Biochemist: A binder has to displace water from a protein surface that mixes greasy, polar and charged groups. What suits that problem on the putative damage-inducible protein DinB from bacteria?

The target sequence: MSSVSELSKRFREVMLDGLWIANTNFKDQLSDVSWEQAVAKVDSLNTIAMLTFHIHYYIAGIINVFEGGDLEIKDQFSFDLPPIESQQQWEELLNKLWTDSEKFASLLEQIPDSTLDEVFVDEKYGTYRRNIDGMIEHGYYHLGQITLMKKLFEKQINISTP

The starting minibinder, of 79 residues: NFFDFDVDVSGMSRNKLKALAIYEMDSLADSREYPGASYDDFKELAQQLEDLFDNADDNEELFKGAKEIFDDFRDEYSQ

The two are predicted to dock like this:
Amino acid sequence: MSSVSELSKRFREVMLDGLWIANTNFKDQLSDVSWEQAVAKVDSLNTIAMLTFHIHYYIAGIINVFEGGDLEIKDQFSFDLPPIESQQQWEELLNKLWTDSEKFASLLEQIPDSTLDEVFVDEKYGTYRRNIDGMIEHGYYHLGQITLMKKLFEKQINISTP
Amino acid sequence: NFFDFDVDVSGMSRNKLKALAIYEMDSLADSREYPGASYDDFKELAQQLEDLFDNADDNEELFKGAKEIFDDFRDEYSQ
Repeated sequence: MSSVSELSKRFREVMLDGLWIANTNFKDQLSDVSWEQAVAKVDSLNTIAMLTFHIHYYIAGIINVFEGGDLEIKDQFSFDLPPIESQQQWEELLNKLWTDSEKFASLLEQIPDSTLDEVFVDEKYGTYRRNIDGMIEHGYYHLGQITLMKKLFEKQINISTP
Repeated sequence: NFFDFDVDVSGMSRNKLKALAIYEMDSLADSREYPGASYDDFKELAQQLEDLFDNADDNEELFKGAKEIFDDFRDEYSQ
């Protein structure tokens, strides 16, 4: 298995269909979240919807580079989630995340292994390998936050419902 | 508990260390060893971790801070 195939498999594990490390993935965790839960606030913590938008924002930014564009990621915009006021709007965001996760993995599989050690856009961003590894790690961190948010909502519901 | 081990975290990815801390909190939230801890206590624990993540200067500080947060929680709410 090539290095890009291993990285693509690891990316799929966190986003779509894996269990290893987190014992879950984004798709499994978000598929049973209602839009009301997705926008629910817990104190000053980011909502599930904000985290979902955030991870997609970075995935889409790296896809643009894979397609020959510039890196147009700006951290100040990474939480500019448009209002979600319906289950349909929430499901549209989720479908965009799944579509672009599949696209990310597919494009990564097409990259020659030698590209992994090449400069990603600019020397200050390091290599393709560093940025793809970073995306996977970034995914696991936010997956953990989402899993935790869901558990807090479960505890709140249990207290309210005898 | 990862945070009870004597581990050199200086070379670890910061996002990986954050994930380990979140998964430890998840474990505490699932445990039945802390019957005195309320929903609000777990919310406070989550907020303490996020504040640590925002303010820690390096992985050593993050590791020590997380360990302290978890140890304080266990001391407060265990029998």

Structural biologist: All the structures and outcomes here come from computation, not experiment. The starting design has no reliably predicted binding mode.

Biochemist: Tell me what p.Tyr23Asp, in the binder's first helix, does to affinity.

Structural biologist: Lowers it, by prediction. Neither version docks convincingly, so contacts cannot explain why. Tyr23 stays.

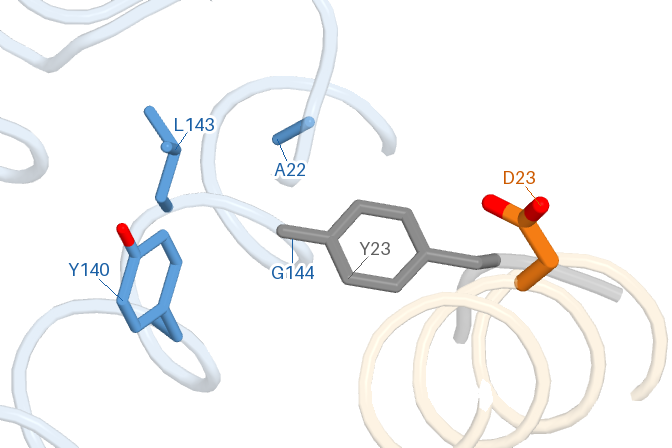
The binder's p.Tyr23Asp near target Ala22, Tyr140, Leu143 and Gly144, with the old side chain gray, the new one orange and target residues blue. The close-ups each come from a single predicted structure, whose polar contacts are dashed; the text counts only contacts that most of the models share.

Biochemist: Does the p.Lys16Ile mutant, in the same helix, show enhanced affinity over the starting design?

Structural biologist: Yes, predicted affinity is enhanced. A credible complex appears, with Ile16 against target Glu137. Isoleucine probably tolerates burial better than lysine. We keep it.

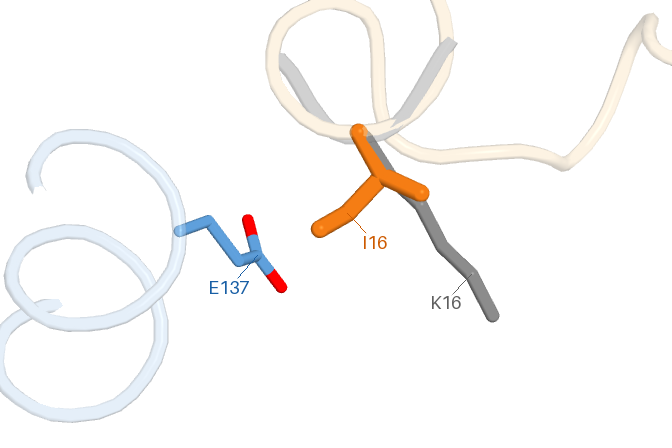
The p.Lys16Ile change beside target Glu137.

Biochemist: Would p.Ser13Lys, p.Asn15Arg and p.Glu50Gln together leave it binding any differently from the best design so far?

Structural biologist: Yes, more weakly in the model, and the docking becomes uncertain. In the parent, loop residue Ser13 hydrogen-bonds to target Glu137, Asn15 lies against Glu137 and Tyr141, and Glu50, in the second helix, touches Leu45 and hydrogen-bonds to Gln145. No single change can be blamed, and all are dropped.

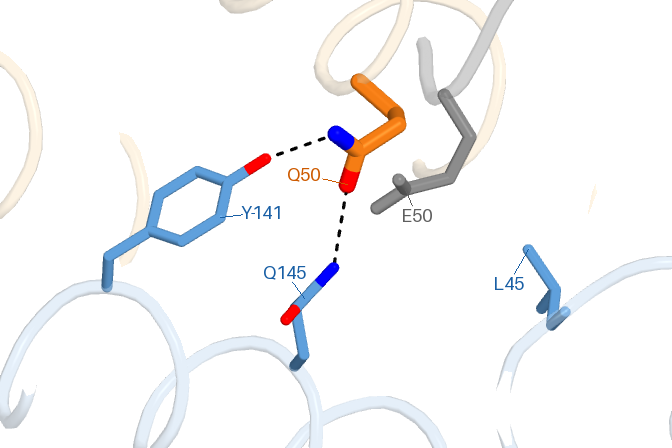
The p.Glu50Gln change with target Leu45, Tyr141 and Gln145.

Biochemist: What do p.Lys18Arg, p.Tyr23Ala and p.Ala46Glu do to affinity?

Structural biologist: They lower predicted affinity sharply, leaving no dependable complex. Originally, Lys18 rests on target Tyr141, Tyr23 covers Gly144 and hydrogen-bonds to the Tyr140 backbone, and Ala46 grazes Leu45, Leu148 and Leu152. Removing a ring or putting charge beside leucines could each hurt. None is kept.

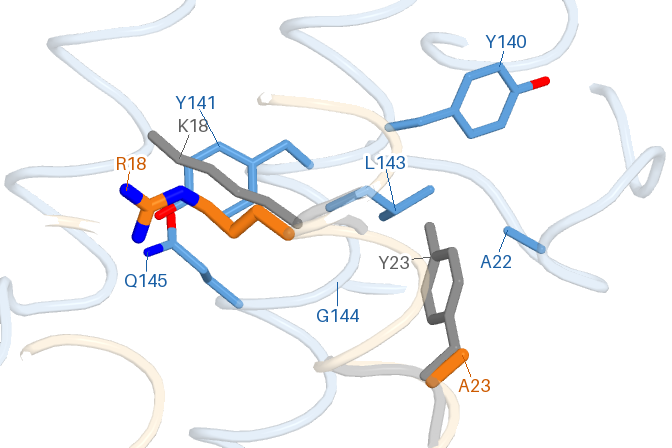
The p.Tyr23Ala and p.Lys18Arg changes, laid onto the earlier pose, near target Tyr140, Tyr141 and Gly144.

Biochemist: Does p.Ile16Glu enhance affinity?

Structural biologist: No, it is predicted to be greatly diminished, with no reliable docking. An acid replaces the hydrocarbon against target Glu137, presumably adding repulsion to the cost of burying charge. Ile16 stays.

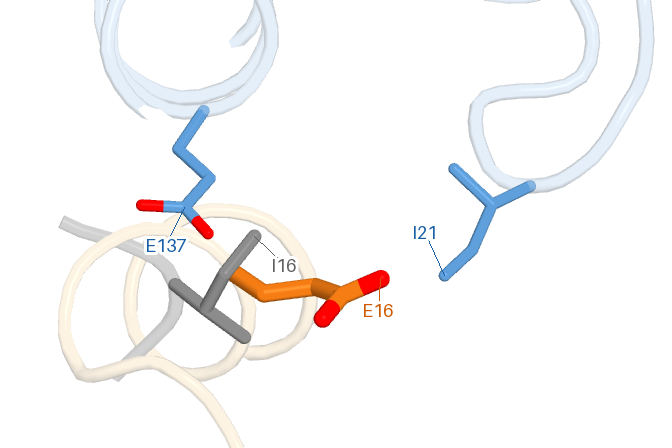
The p.Ile16Glu change near target Ile21 and Glu137.

Biochemist: Would p.Tyr39Leu, in the second helix, make it bind any differently?

Structural biologist: Yes, more strongly, as computed. Tyrosine contacts target Leu152, Lys155 and Gln156; leucine trades Leu152 for Ile159, perhaps fitting this end of the target helix more easily. Binder Asn15 also gains target His138, while binder Lys43 loses its salt bridge to target Asp43. Leu39 carries forward.

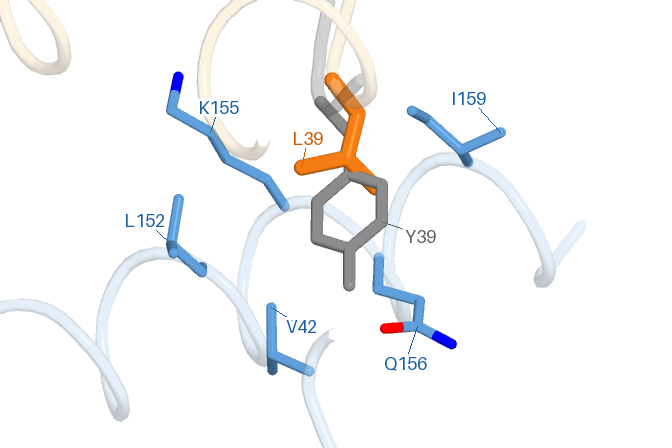
The p.Tyr39Leu change with target Leu152, Lys155, Gln156 and Ile159.

Biochemist: Tell me what p.Met25Leu, in the first helix, does to affinity.

Structural biologist: Raises it, in the prediction. Both side chains meet target Leu148, but the less flexible leucine may give up less freedom on binding. Binder Ser13 now also nestles against target Glu137, and binder Lys43 hydrogen-bonds to Gln156. We keep Leu25.

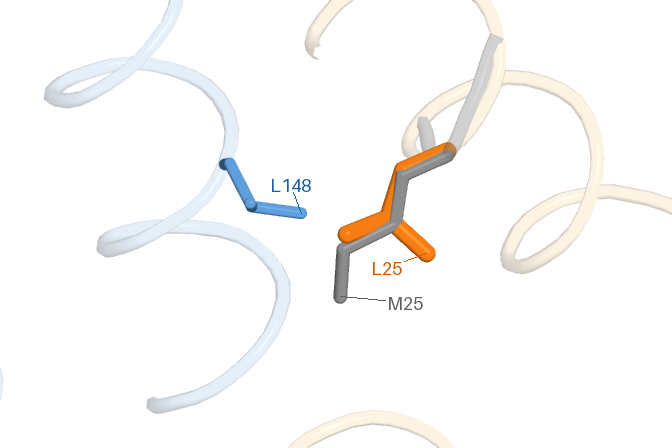
The p.Met25Leu change beside target Leu148.

Biochemist: Does the mutant with p.Lys18Met, p.Tyr23Phe and p.Glu50Tyr show enhanced affinity?

Structural biologist: No, modelled affinity is diminished. Met18 keeps lysine's contact with target Tyr141. Phe23 still covers Gly144 and adds target Ala22, but cannot hydrogen-bond to Tyr140. Tyr50 leans on Leu45 and Gln145, forfeiting glutamate's hydrogen bonds to Tyr141 and Gln145. Those losses may outweigh the added packing, including binder Phe42 on target Lys155. The set is discarded.

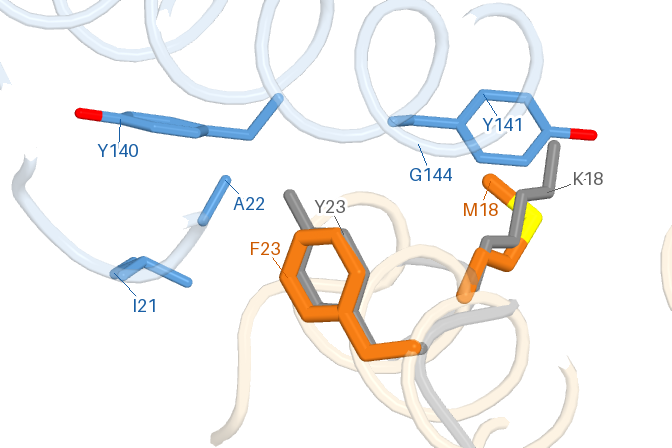
The p.Tyr23Phe and p.Lys18Met changes with target Ala22, Tyr140, Tyr141 and Gly144.

Biochemist: Would p.Ala29Met, further along the first helix, alter binding?

Structural biologist: Yes, it is expected to bind far more strongly. Alanine offers only a backbone hydrogen bond to target Lys155. Methionine keeps that and settles against Lys151, Leu152 and Lys155, probably exploiting the greasy stems of those lysines. Binder Lys43 gains Leu152, though binder Asp30 loses its packing against Lys151. Met29 is adopted.

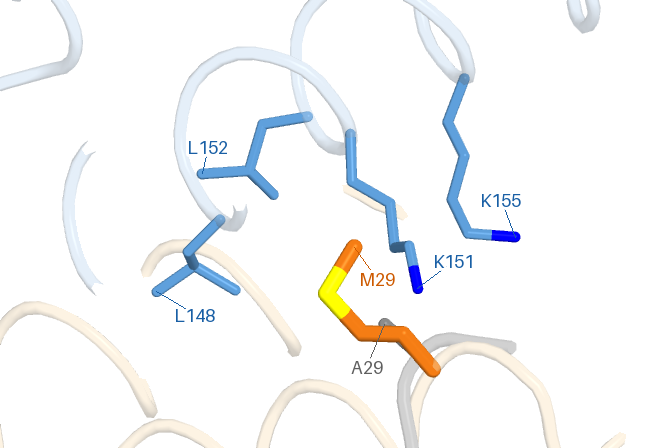
The p.Ala29Met change among target Leu148, Lys151, Leu152 and Lys155.

Biochemist: What does p.Gln47Tyr, in the second helix, do to affinity?

Structural biologist: Lowers the predicted affinity. Glutamine hydrogen-bonds to Ser44 in a target loop, which tyrosine only brushes, so the ring seems a poor substitute. Binder Ile22, Met29 and Lys43 also lose interactions. Gln47 stays.

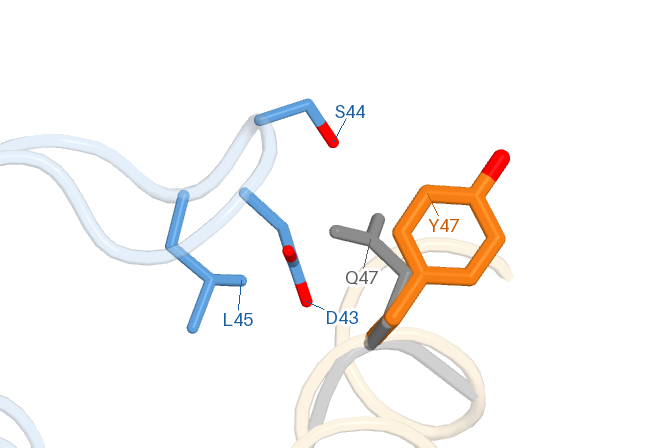
The p.Gln47Tyr change near target Asp43, Ser44 and Leu45.

Biochemist: Do p.Ser13His, p.Ile16Asn and p.Met29Trp together enhance affinity?

Structural biologist: No, computed affinity is greatly diminished, and no trustworthy complex remains. The mutant replaces both Ser13 and Ile16 at target Glu137, and puts a bulky ring where methionine fits against Lys151, Leu152 and Lys155. Any of these could be responsible, and none carries forward.

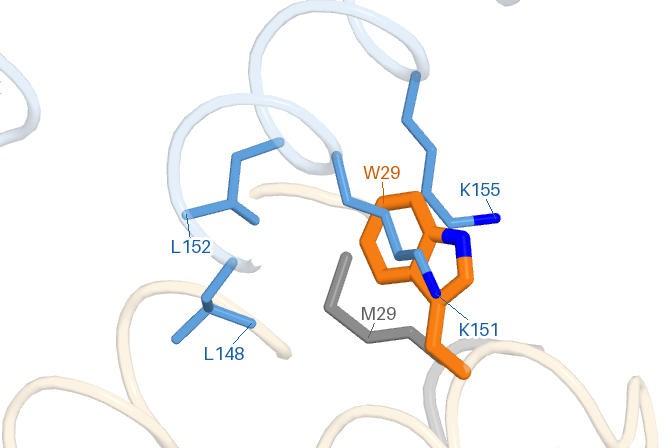
The p.Met29Trp change, laid onto the earlier pose, among target Leu148, Lys151, Leu152 and Lys155.

Biochemist: Would p.Phe5Glu, p.Ile22Leu and p.Asp26Glu leave it binding any differently?

Structural biologist: Yes, more strongly, by prediction. Loop position 5 makes no lasting contact either way. Leu22 keeps target Tyr141 and Gly144, exchanging Leu148 for Gln145. Glu26 loses aspartate's salt bridge to Lys151, but lies along Thr147, Leu148 and Lys151, hydrogen-bonding to Thr147 and the Leu148 backbone. Binder Ile16 and Ala19 now reach target Tyr140. The first helix may sit more snugly, though the credit cannot be divided. All three are kept.

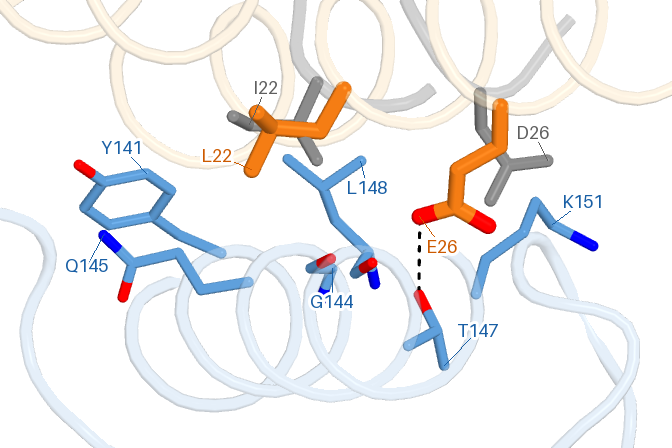
The p.Ile22Leu and p.Asp26Glu changes with target Tyr141, Gly144, Gln145, Thr147, Leu148 and Lys151.

Biochemist: Tell me what p.Leu25Asp does to affinity.

Structural biologist: Lowers it steeply in the model, and the docking becomes unreliable. Target Leu148, which the leucine covers, offers a carboxylate nothing to replace its water, likely explaining the loss. Leu25 stays.

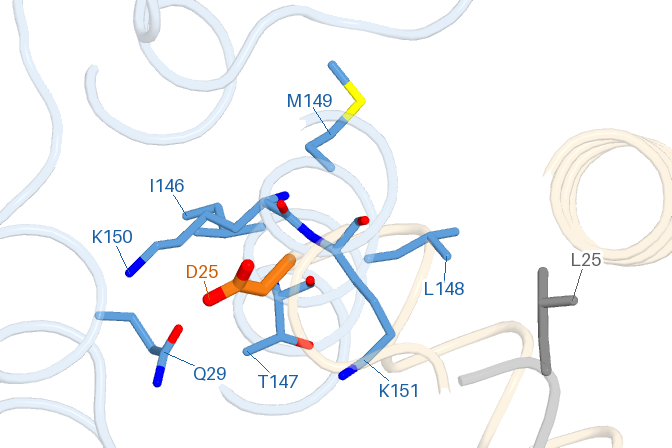
The p.Leu25Asp change, laid onto the earlier pose, near target Thr147, Leu148 and Lys151.

Biochemist: Does the mutant with p.Tyr23Phe, p.Glu26Ala and p.Met29Val show enhanced affinity?

Structural biologist: Yes, enhanced, as predicted. Tyr23 by now has no persistent partner, whereas Phe23 fits against target Ile21, Ala22, Leu143, Gly144 and Thr147. Ala26 gives up the hydrogen bonds and Lys151 but still touches Thr147 and Leu148, and Val29 retains methionine's partners. Binder Ile16 gains target Trp20, although Leu39 loses Ile159 and Asp30 nears the like-charged Glu154. Smaller neighbours might let the ring seat better, but Phe23 also appears in an unsuccessful mutant, so it earns no individual credit. All three carry forward.

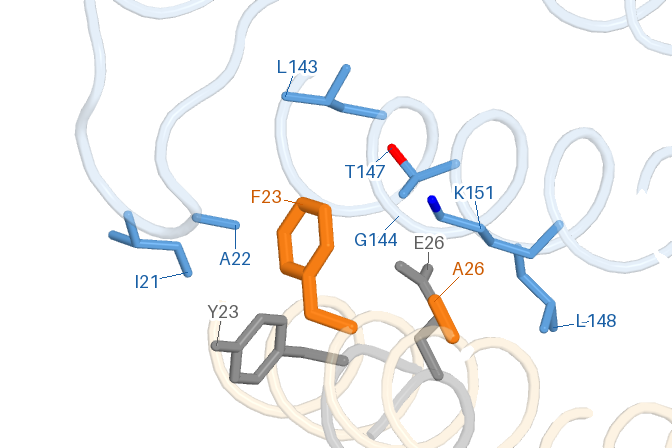
The p.Tyr23Phe and p.Glu26Ala changes with target Ile21, Ala22, Leu143, Gly144, Thr147 and Leu148.

Biochemist: Would p.Ile16Lys make it bind differently from the best design so far?

Structural biologist: Yes, more weakly, as modelled. Isoleucine contacts target Trp20, Glu137 and Tyr140; lysine keeps only Trp20 and forms no salt bridge with Glu137. Nonpolar packing apparently matters more here than opposite charge. Ile16 stays.

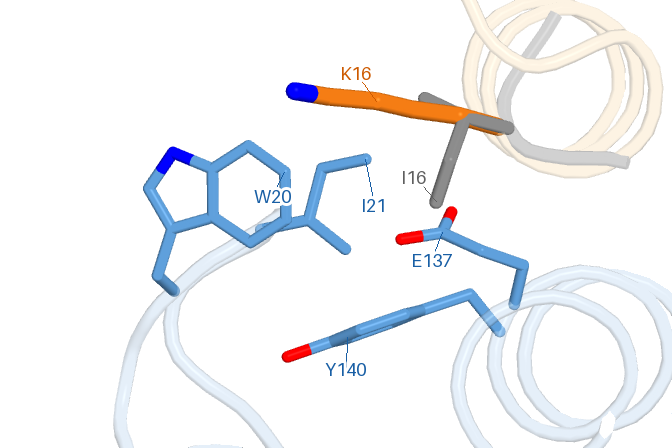
The p.Ile16Lys change near target Trp20, Ile21, Glu137 and Tyr140.

Biochemist: Which design is best overall?

Structural biologist: The one that acquires Phe23, Ala26 and Val29. It has a confidently modelled interface and is predicted to bind far better than the start.

Its sequence: NFFDEDVDVSGMSRNILKALALFELASLVDSREYPGASLDDFKELAQQLEDLFDNADDNEELFKGAKEIFDDFRDEYSQ

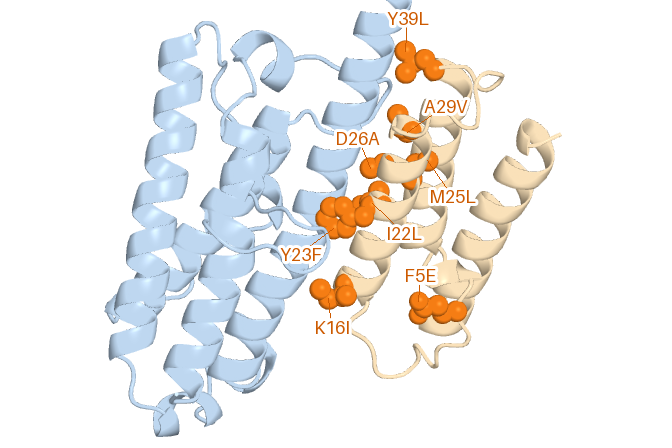
The final complex, with the target pale blue, the binder pale orange and side chains that differ from the start as orange spheres.

Biochemist: So what does this target want from a binder?

Structural biologist: The predictions favor a largely nonpolar helix face along the target helix running from Glu137 to Ile159. Single changes support the binder having isoleucine at 16, leucine at 25 against target Leu148, leucine at 39, and more hydrophobic bulk than alanine at 29, between target Lys151 and Lys155. Binder Leu22, Phe23, Ala26 and Val29 fit this face too, but are supported only in combination.

Around it, the predictions favor keeping polar partners: binder Gln47 for target Ser44 and, less certainly, Ser13 for Glu137 and Glu50 for Tyr141 and Gln145. They argue against either charge at binder position 16, aspartate at 23 or 25, and tyrosine at 47.